Client: The target is a ribbon-helix-helix domain-containing protein from Arenibaculum sp.

Target sequence: MTDPAREDGVRMPRSANPQSQVTRTVVVRGHRTSIRMESVFWHLIESISTTEGLGVDDLLSEIDARRGQLTLTAAVRVFAVTYFKDAPPPR

Starting minibinder: SEEILRRLREEVRRIISEGIRRGYSYDRILKAIVRRVAEFMEAYPGLADKFIQAFLELVQELADLMSQ

Here is the predicted structure of the unmutated complex.
């Protein structure tokens, strides 16, 4: 299966540009919106989505519902990092 | 706060160098970094924005090293 994280016309591994800004259009709690953030955070979100068995839109909706005073993007960054505190180390 | 950030960078760079030496994958090293940053965020929640910025810089260092 094709790796969806690979960029057309770019032959770098997924790890090559963790700070590159990636904009994705998503549906968050029923509303279509665009989120722009660093590709490493998209990578972490996709990993969490796989682990939890939740689609990315559903995961982002749960983060949005719990963000409190943070912007959605700030909440996503914090969530993506803090999710792994209690997870076992990956192989 | 400057001392705390210096400690985080030192610890994360140690995670990177050990992970590369042991032949760990990018994903394995990344998640070890993420866990350590999360521990700092829990201990010093007022510095979360600074920890996120340091995280991005350090993951770029990892990516540069592993792309050689």

Consultant: All structures and binding outcomes here are computed predictions, and none has been measured.

Client: With the starting design as the template, would E39R/Q60H be expected to raise or lower binding?

Consultant: Neither; predicted binding is about the same, so the template stays. Binder E39 rests against target K85, whereas R39 hardly reaches it. H60 keeps the contact with target Q19 but loses P18. The lost contacts seem dispensable, at least in this pairing.

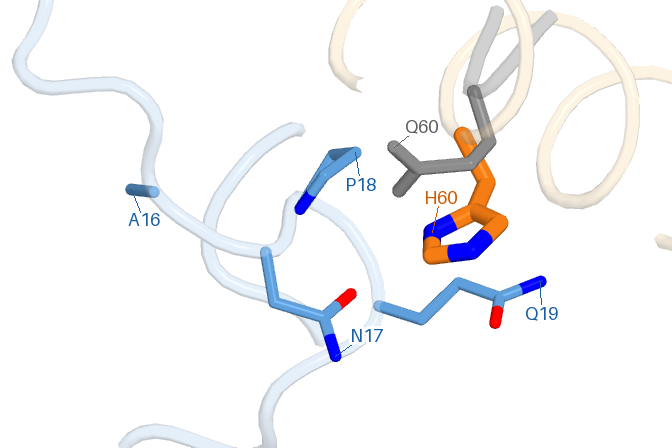
Q60H near target P18 and Q19, with the old side chain gray, the new one orange and target residues blue. The close-ups each come from a single predicted structure, whose polar contacts are dashed; the text counts only contacts that most of the models share.

Client: Judge the A38T/Q60A candidate: does binding drop?

Consultant: Yes, predicted binding drops sharply. Binder A38, in helix 2, nestles against target V81, T82 and K85. Threonine adds a hydrogen bond to V81's backbone, but its branch may crowd the site. A60 also loses target P18, so either substitution could contribute.

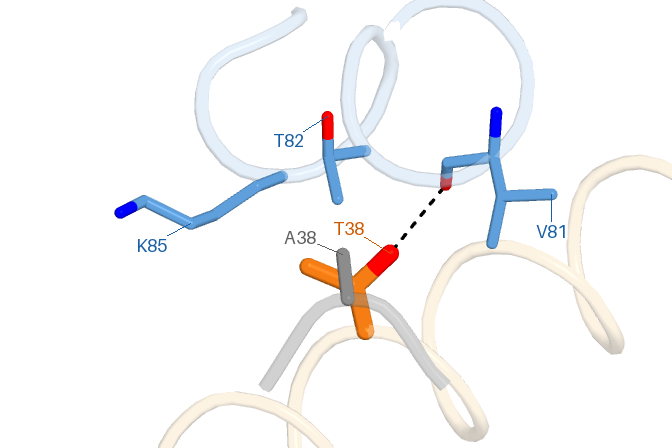
A38T beside target V81, T82 and K85.

Client: What's the verdict on R35K/I52V?

Consultant: Unfavorable: weaker predicted binding. K35 still hydrogen-bonds to the target backbone but no longer lies against target K85. In helix 3, the shorter V52 keeps target F41 and loses R77. Looser packing may explain the decline.

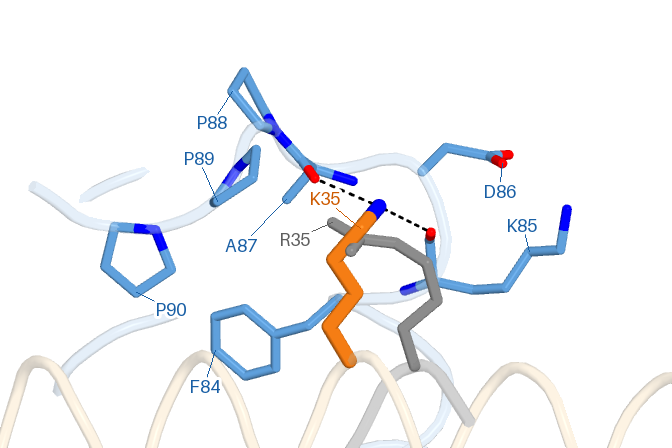
R35K along the target stretch from F84 to P90.

Client: Could Y26M/E42I cost the binder some grip?

Consultant: Yes, the modelled grip loosens. Binder position 26 trades target S15 for M12. I42 still touches target K85, but without a negative charge it cannot keep the salt bridge, a plausible cost.

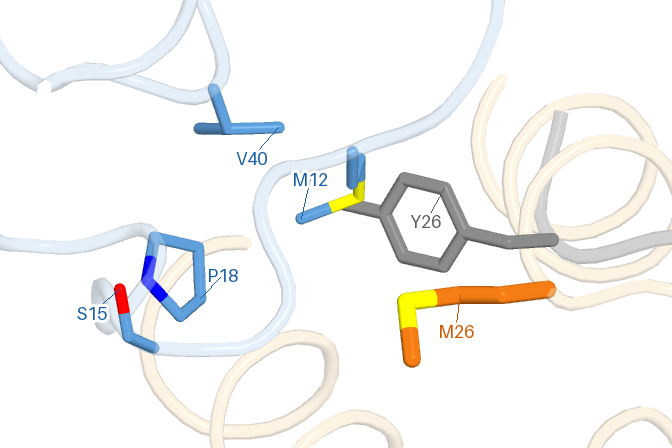
Y26M with target M12, S15, P18 and V40.

Client: Imagine the template with only V34I/A38V changed. How would affinity compare?

Consultant: Predicted affinity is much lower. I34 keeps target L44, V81 and F84, but V38 loses target T82, and nearby binder residues L30, K31 and V37 lose contacts too. Enlarging side chains a turn apart may push helix 2 away.

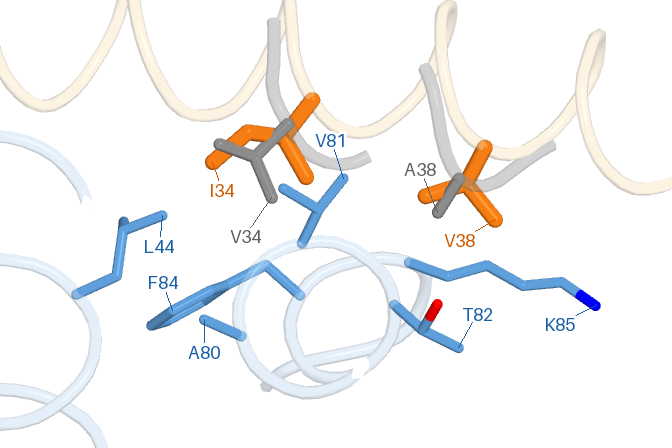
V34I/A38V facing target L44, V81, T82, F84 and K85.

Client: Would A38E/E42A/L56W raise or lower binding?

Consultant: Lower it greatly, by prediction. No reliable bound arrangement emerges, so the new contacts are unknown. Chemically, this puts a charge where alanine meets target V81, removes the partner of target K85, and adds bulk near target F41.

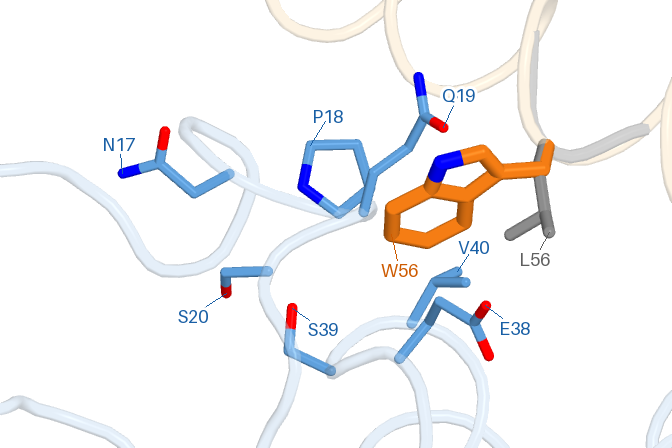
L56W laid onto the template's pose, near target Q19, E38 and V40.

Client: Judge L56E/E57D/Q60E: does binding drop?

Consultant: Yes, computed binding falls steeply. Binder L56 lies against target Q19, E38 and F41, and glutamate there brings a negative charge close to E38, probably causing repulsion. E60 also loses target P18, while binder position 57 only grazes Q19 either way.

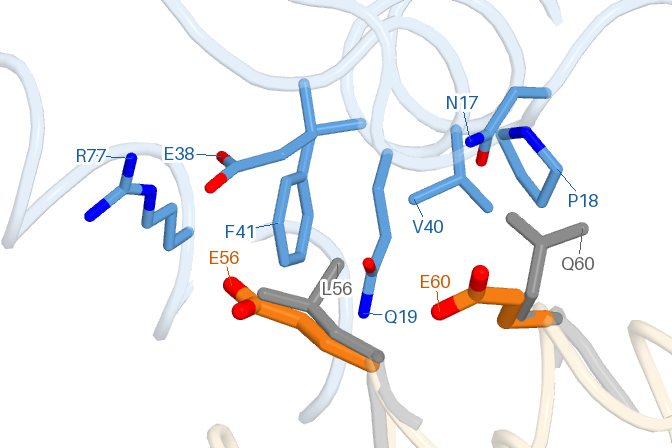
L56E/Q60E among target P18, Q19, E38 and F41.

Client: What's the verdict on A38K/L56F?

Consultant: Very unfavorable: far weaker predicted binding, with no trustworthy placement to inspect. Every candidate enlarging binder A38 has fared badly, which suggests limited room, though each carries other substitutions too.

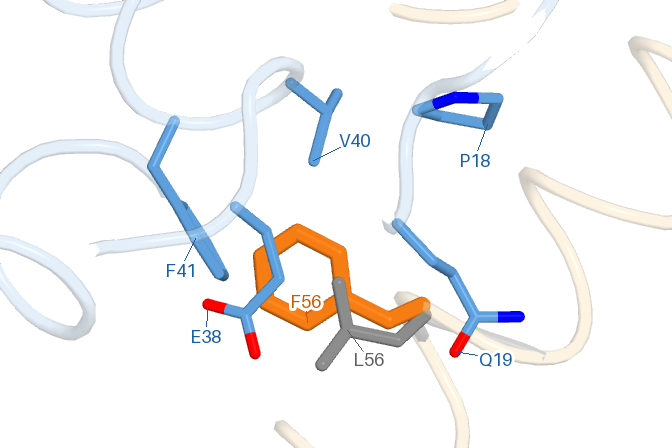
L56F overlaid on the template's pose, beside target Q19, E38 and F41.

Client: Could K31R/E39Q cost some grip?

Consultant: No, the predicted grip tightens, and this becomes the template. R31 gives up lysine's hydrogen bond to target S47, keeps F84, and reaches target P89 and P90 while hydrogen-bonding to P88's backbone. Q39 scarcely meets target K85. Arginine's reach is a plausible explanation, but neither substitution is tested alone.

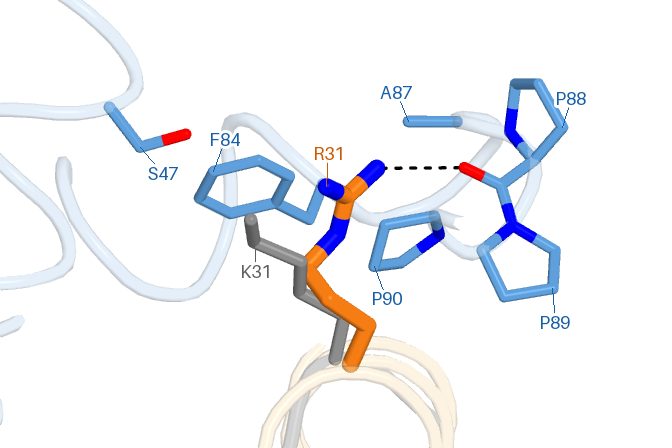
K31R with target S47, F84, P88, P89 and P90.

Client: Imagine adding only V34A/A63K. How would affinity compare?

Consultant: Expected affinity is comparable, so the template stays. A34 keeps target V81 and F84 but loses L44, which binder L30 and F55 pick up, perhaps compensating. K63 touches target P18 as alanine does.

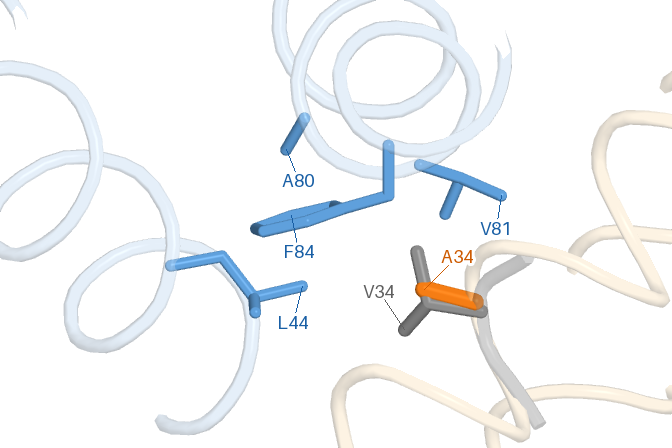
V34A near target L44, V81 and F84.

Client: Would R31M/R35H/F55Y raise or lower binding?

Consultant: Lower it substantially, the prediction says. M31 keeps target F84 but loses P88 through P90. H35 gains contacts along the target's tail, and Y55 adds target V81, so contacts alone don't explain so large a fall. Tyrosine's hydroxyl may suit that nonpolar patch poorly.

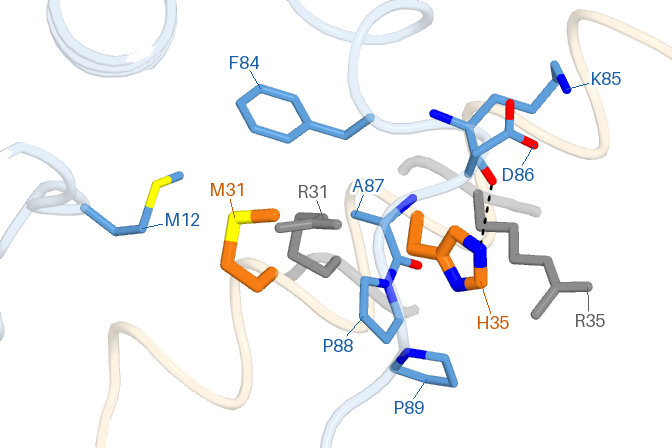
R31M/R35H along target F84 through P89.

Client: Judge R28E/L56M: does binding drop?

Consultant: Yes, predicted binding drops. E28 settles against target P90, which arginine only brushes, and M56 keeps leucine's partners. Binder R35 loses its hydrogen bond to target K85's backbone, but the contacts offer no clear cause.

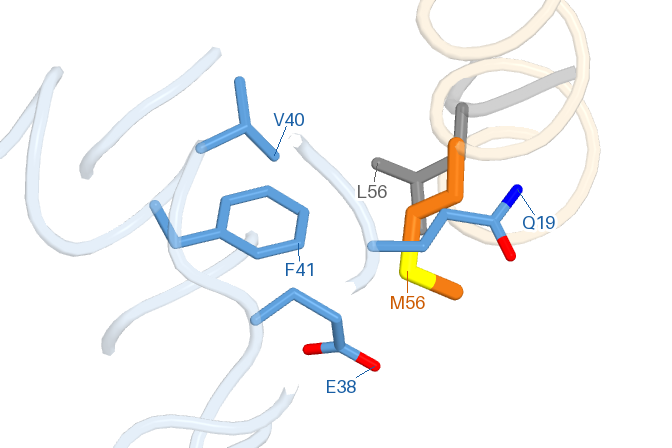
L56M beside target Q19, E38, V40 and F41.

Client: What's the verdict on R35L/E42D?

Consultant: Unfavorable: much weaker computed binding. Both positions meet target K85. Leucine cannot make arginine's side-chain hydrogen bond to its backbone, and the shorter D42 keeps the salt bridge but loses the packing. Charge pairing alone seems insufficient here.

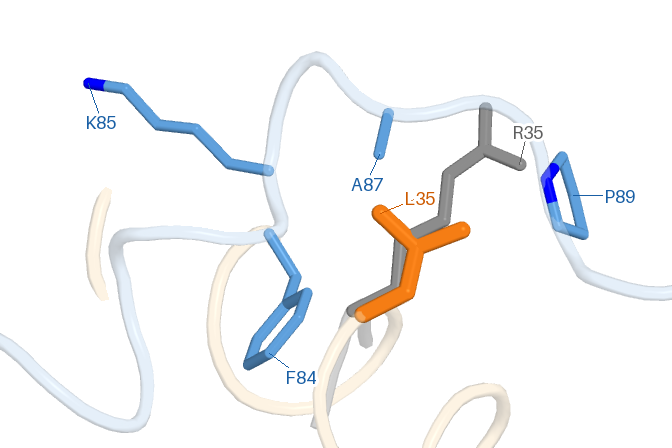
R35L near target F84, K85, A87 and P89.

Client: Could V37A/M41E cost some grip?

Consultant: Yes, the modelled grip loosens greatly. Binder V37 and M41 both cover target V81. Alanine hardly reaches it, and E41 keeps only target T82. The pair probably strips away hydrophobic cover while setting a charge beside a nonpolar surface.

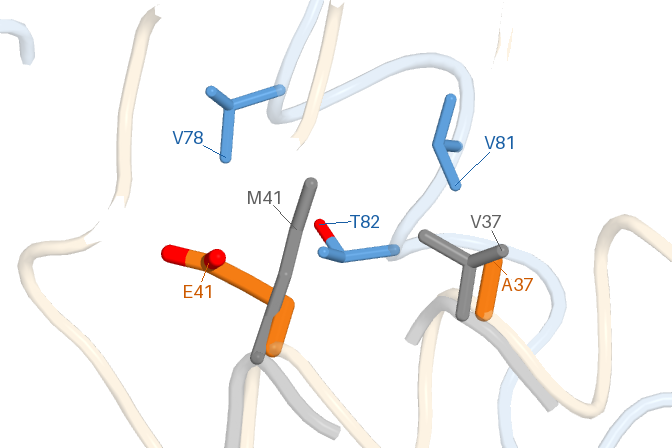
V37A/M41E opposite target V78, V81 and T82.

Client: Picture the template with E42W/I52Y/Q60K. How would affinity compare?

Consultant: Predicted affinity is far lower. W42 forfeits the salt bridge to target K85, Y52 exchanges target R77 for a hydrogen bond to E38, and K60 loses target Q19. The new polar bond apparently cannot offset the rest.

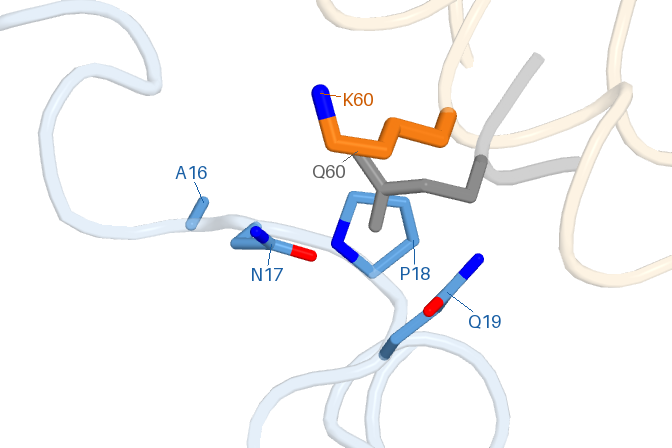
Q60K beside target A16 through Q19.

Client: Would R28E/V34A/E57D raise or lower binding?

Consultant: Raise it, by prediction, making this the template. Binder E28 and Y24 now rest on target P90. A34 releases target L44 as binder L30 takes it up, and D57 remains peripheral. Binder R35 moves its hydrogen bond from target K85's backbone to A87's. Each substitution also appears in a candidate that fails to improve, so the benefit seems to depend on context.

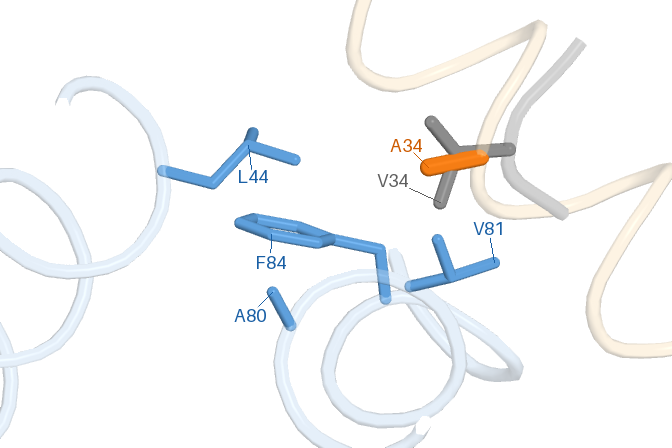
V34A with target L44, A80, V81 and F84.

Client: Judge D27Q/F55E/L56M: does binding drop?

Consultant: Yes, predicted binding drops heavily, and no dependable pose emerges. In the template, D27 hydrogen-bonds to target H43, and F55 sits among target V40, F41, L44 and V81. Burying a charge there is probably costly, though its effect isn't isolated.

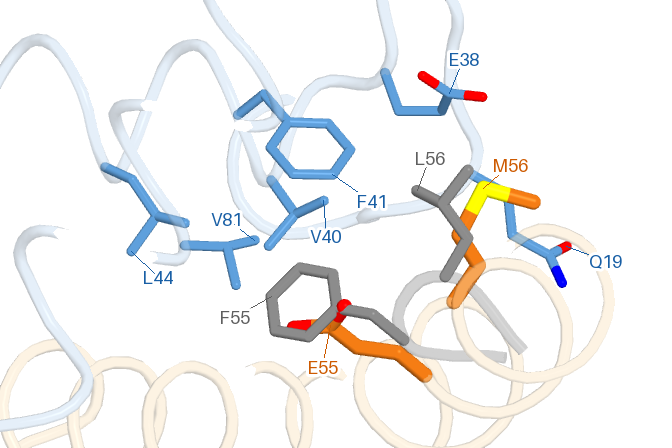
F55E/L56M with target E38, V40, F41, L44 and V81.

Client: What's the verdict on E28M/L30A/F55M?

Consultant: Unfavorable: weaker expected binding, with a shifted pose. M28 has no stable partner, A30 leaves target V40 and L44 for M12 and F84, and M55 keeps only target V81. Binder L30 and F55 may together hold the helices in position.

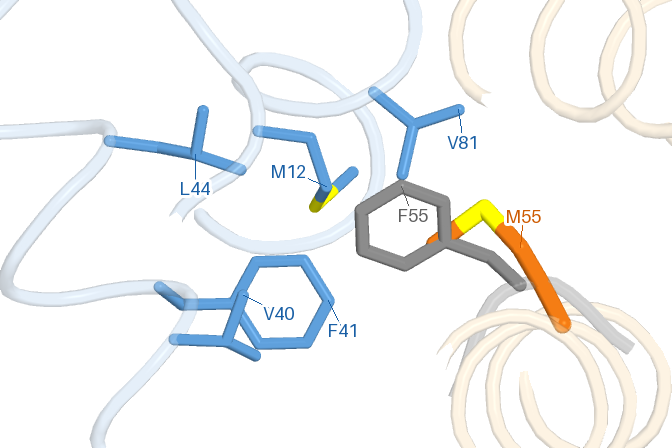
F55M among target M12, V40, F41, L44 and V81.

Client: Could R31I/V59I cost some grip?

Consultant: No, the predicted grip stays about as before, and so the template is kept. In this template R31 leans only on target F84, which isoleucine also manages. I59 keeps target P18 and adds V40, with no evident net benefit.

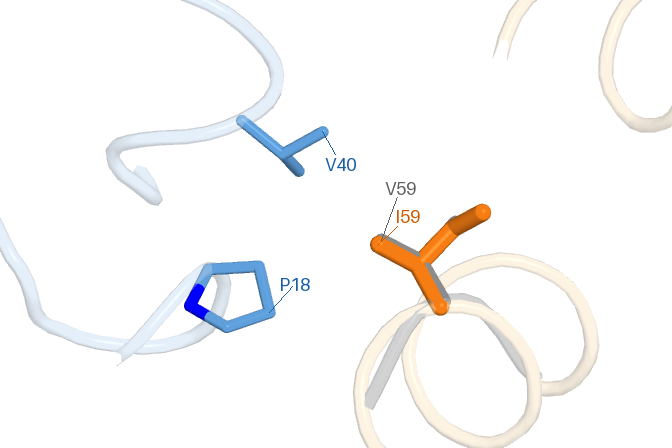
V59I next to target P18 and V40.

Client: Which design comes out best overall?

Consultant: The one carrying K31R/E39Q and R28E/V34A/E57D, which is predicted to bind far better than the start and has a confidently modelled interface.

Final sequence: SEEILRRLREEVRRIISEGIRRGYSYDEILRAIARRVAQFMEAYPGLADKFIQAFLDLVQELADLMSQ

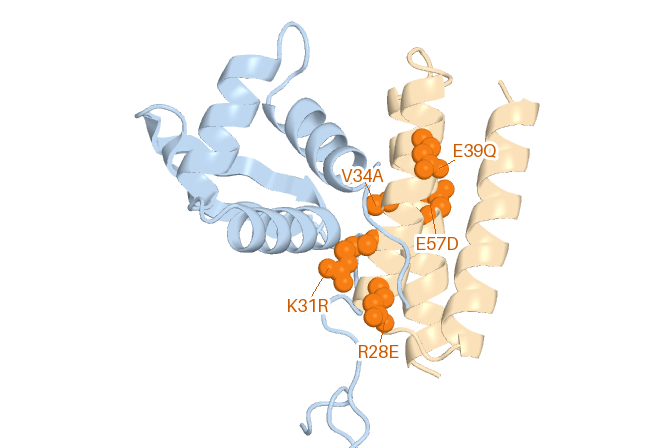
The final complex, with the target pale blue, the binder pale orange and side chains that differ from the start as orange spheres.

Client: What does this target want from a binder?

Consultant: The predictions favor two helices covering the hydrophobic surface formed by target V40, F41, L44, V78, V81 and F84. Binder L30, V37, M41, I52 and L56 supply nonpolar side chains, with an aromatic ring at F55 and small alanines at 34 and 38. At the rim, they favor E42 pairing with target K85, R35 bonding to the target backbone, and Y26 and D27 meeting target S15 and H43. Binder positions 31, 39, 59, 60 and 63 tolerate some variation.

They disfavor enlarging binder position 38, placing acids at 41, 55 or 56, trimming the large hydrophobic side chains, and disturbing the partners of target K85. Because substitutions always come in groups, these preferences are inferences.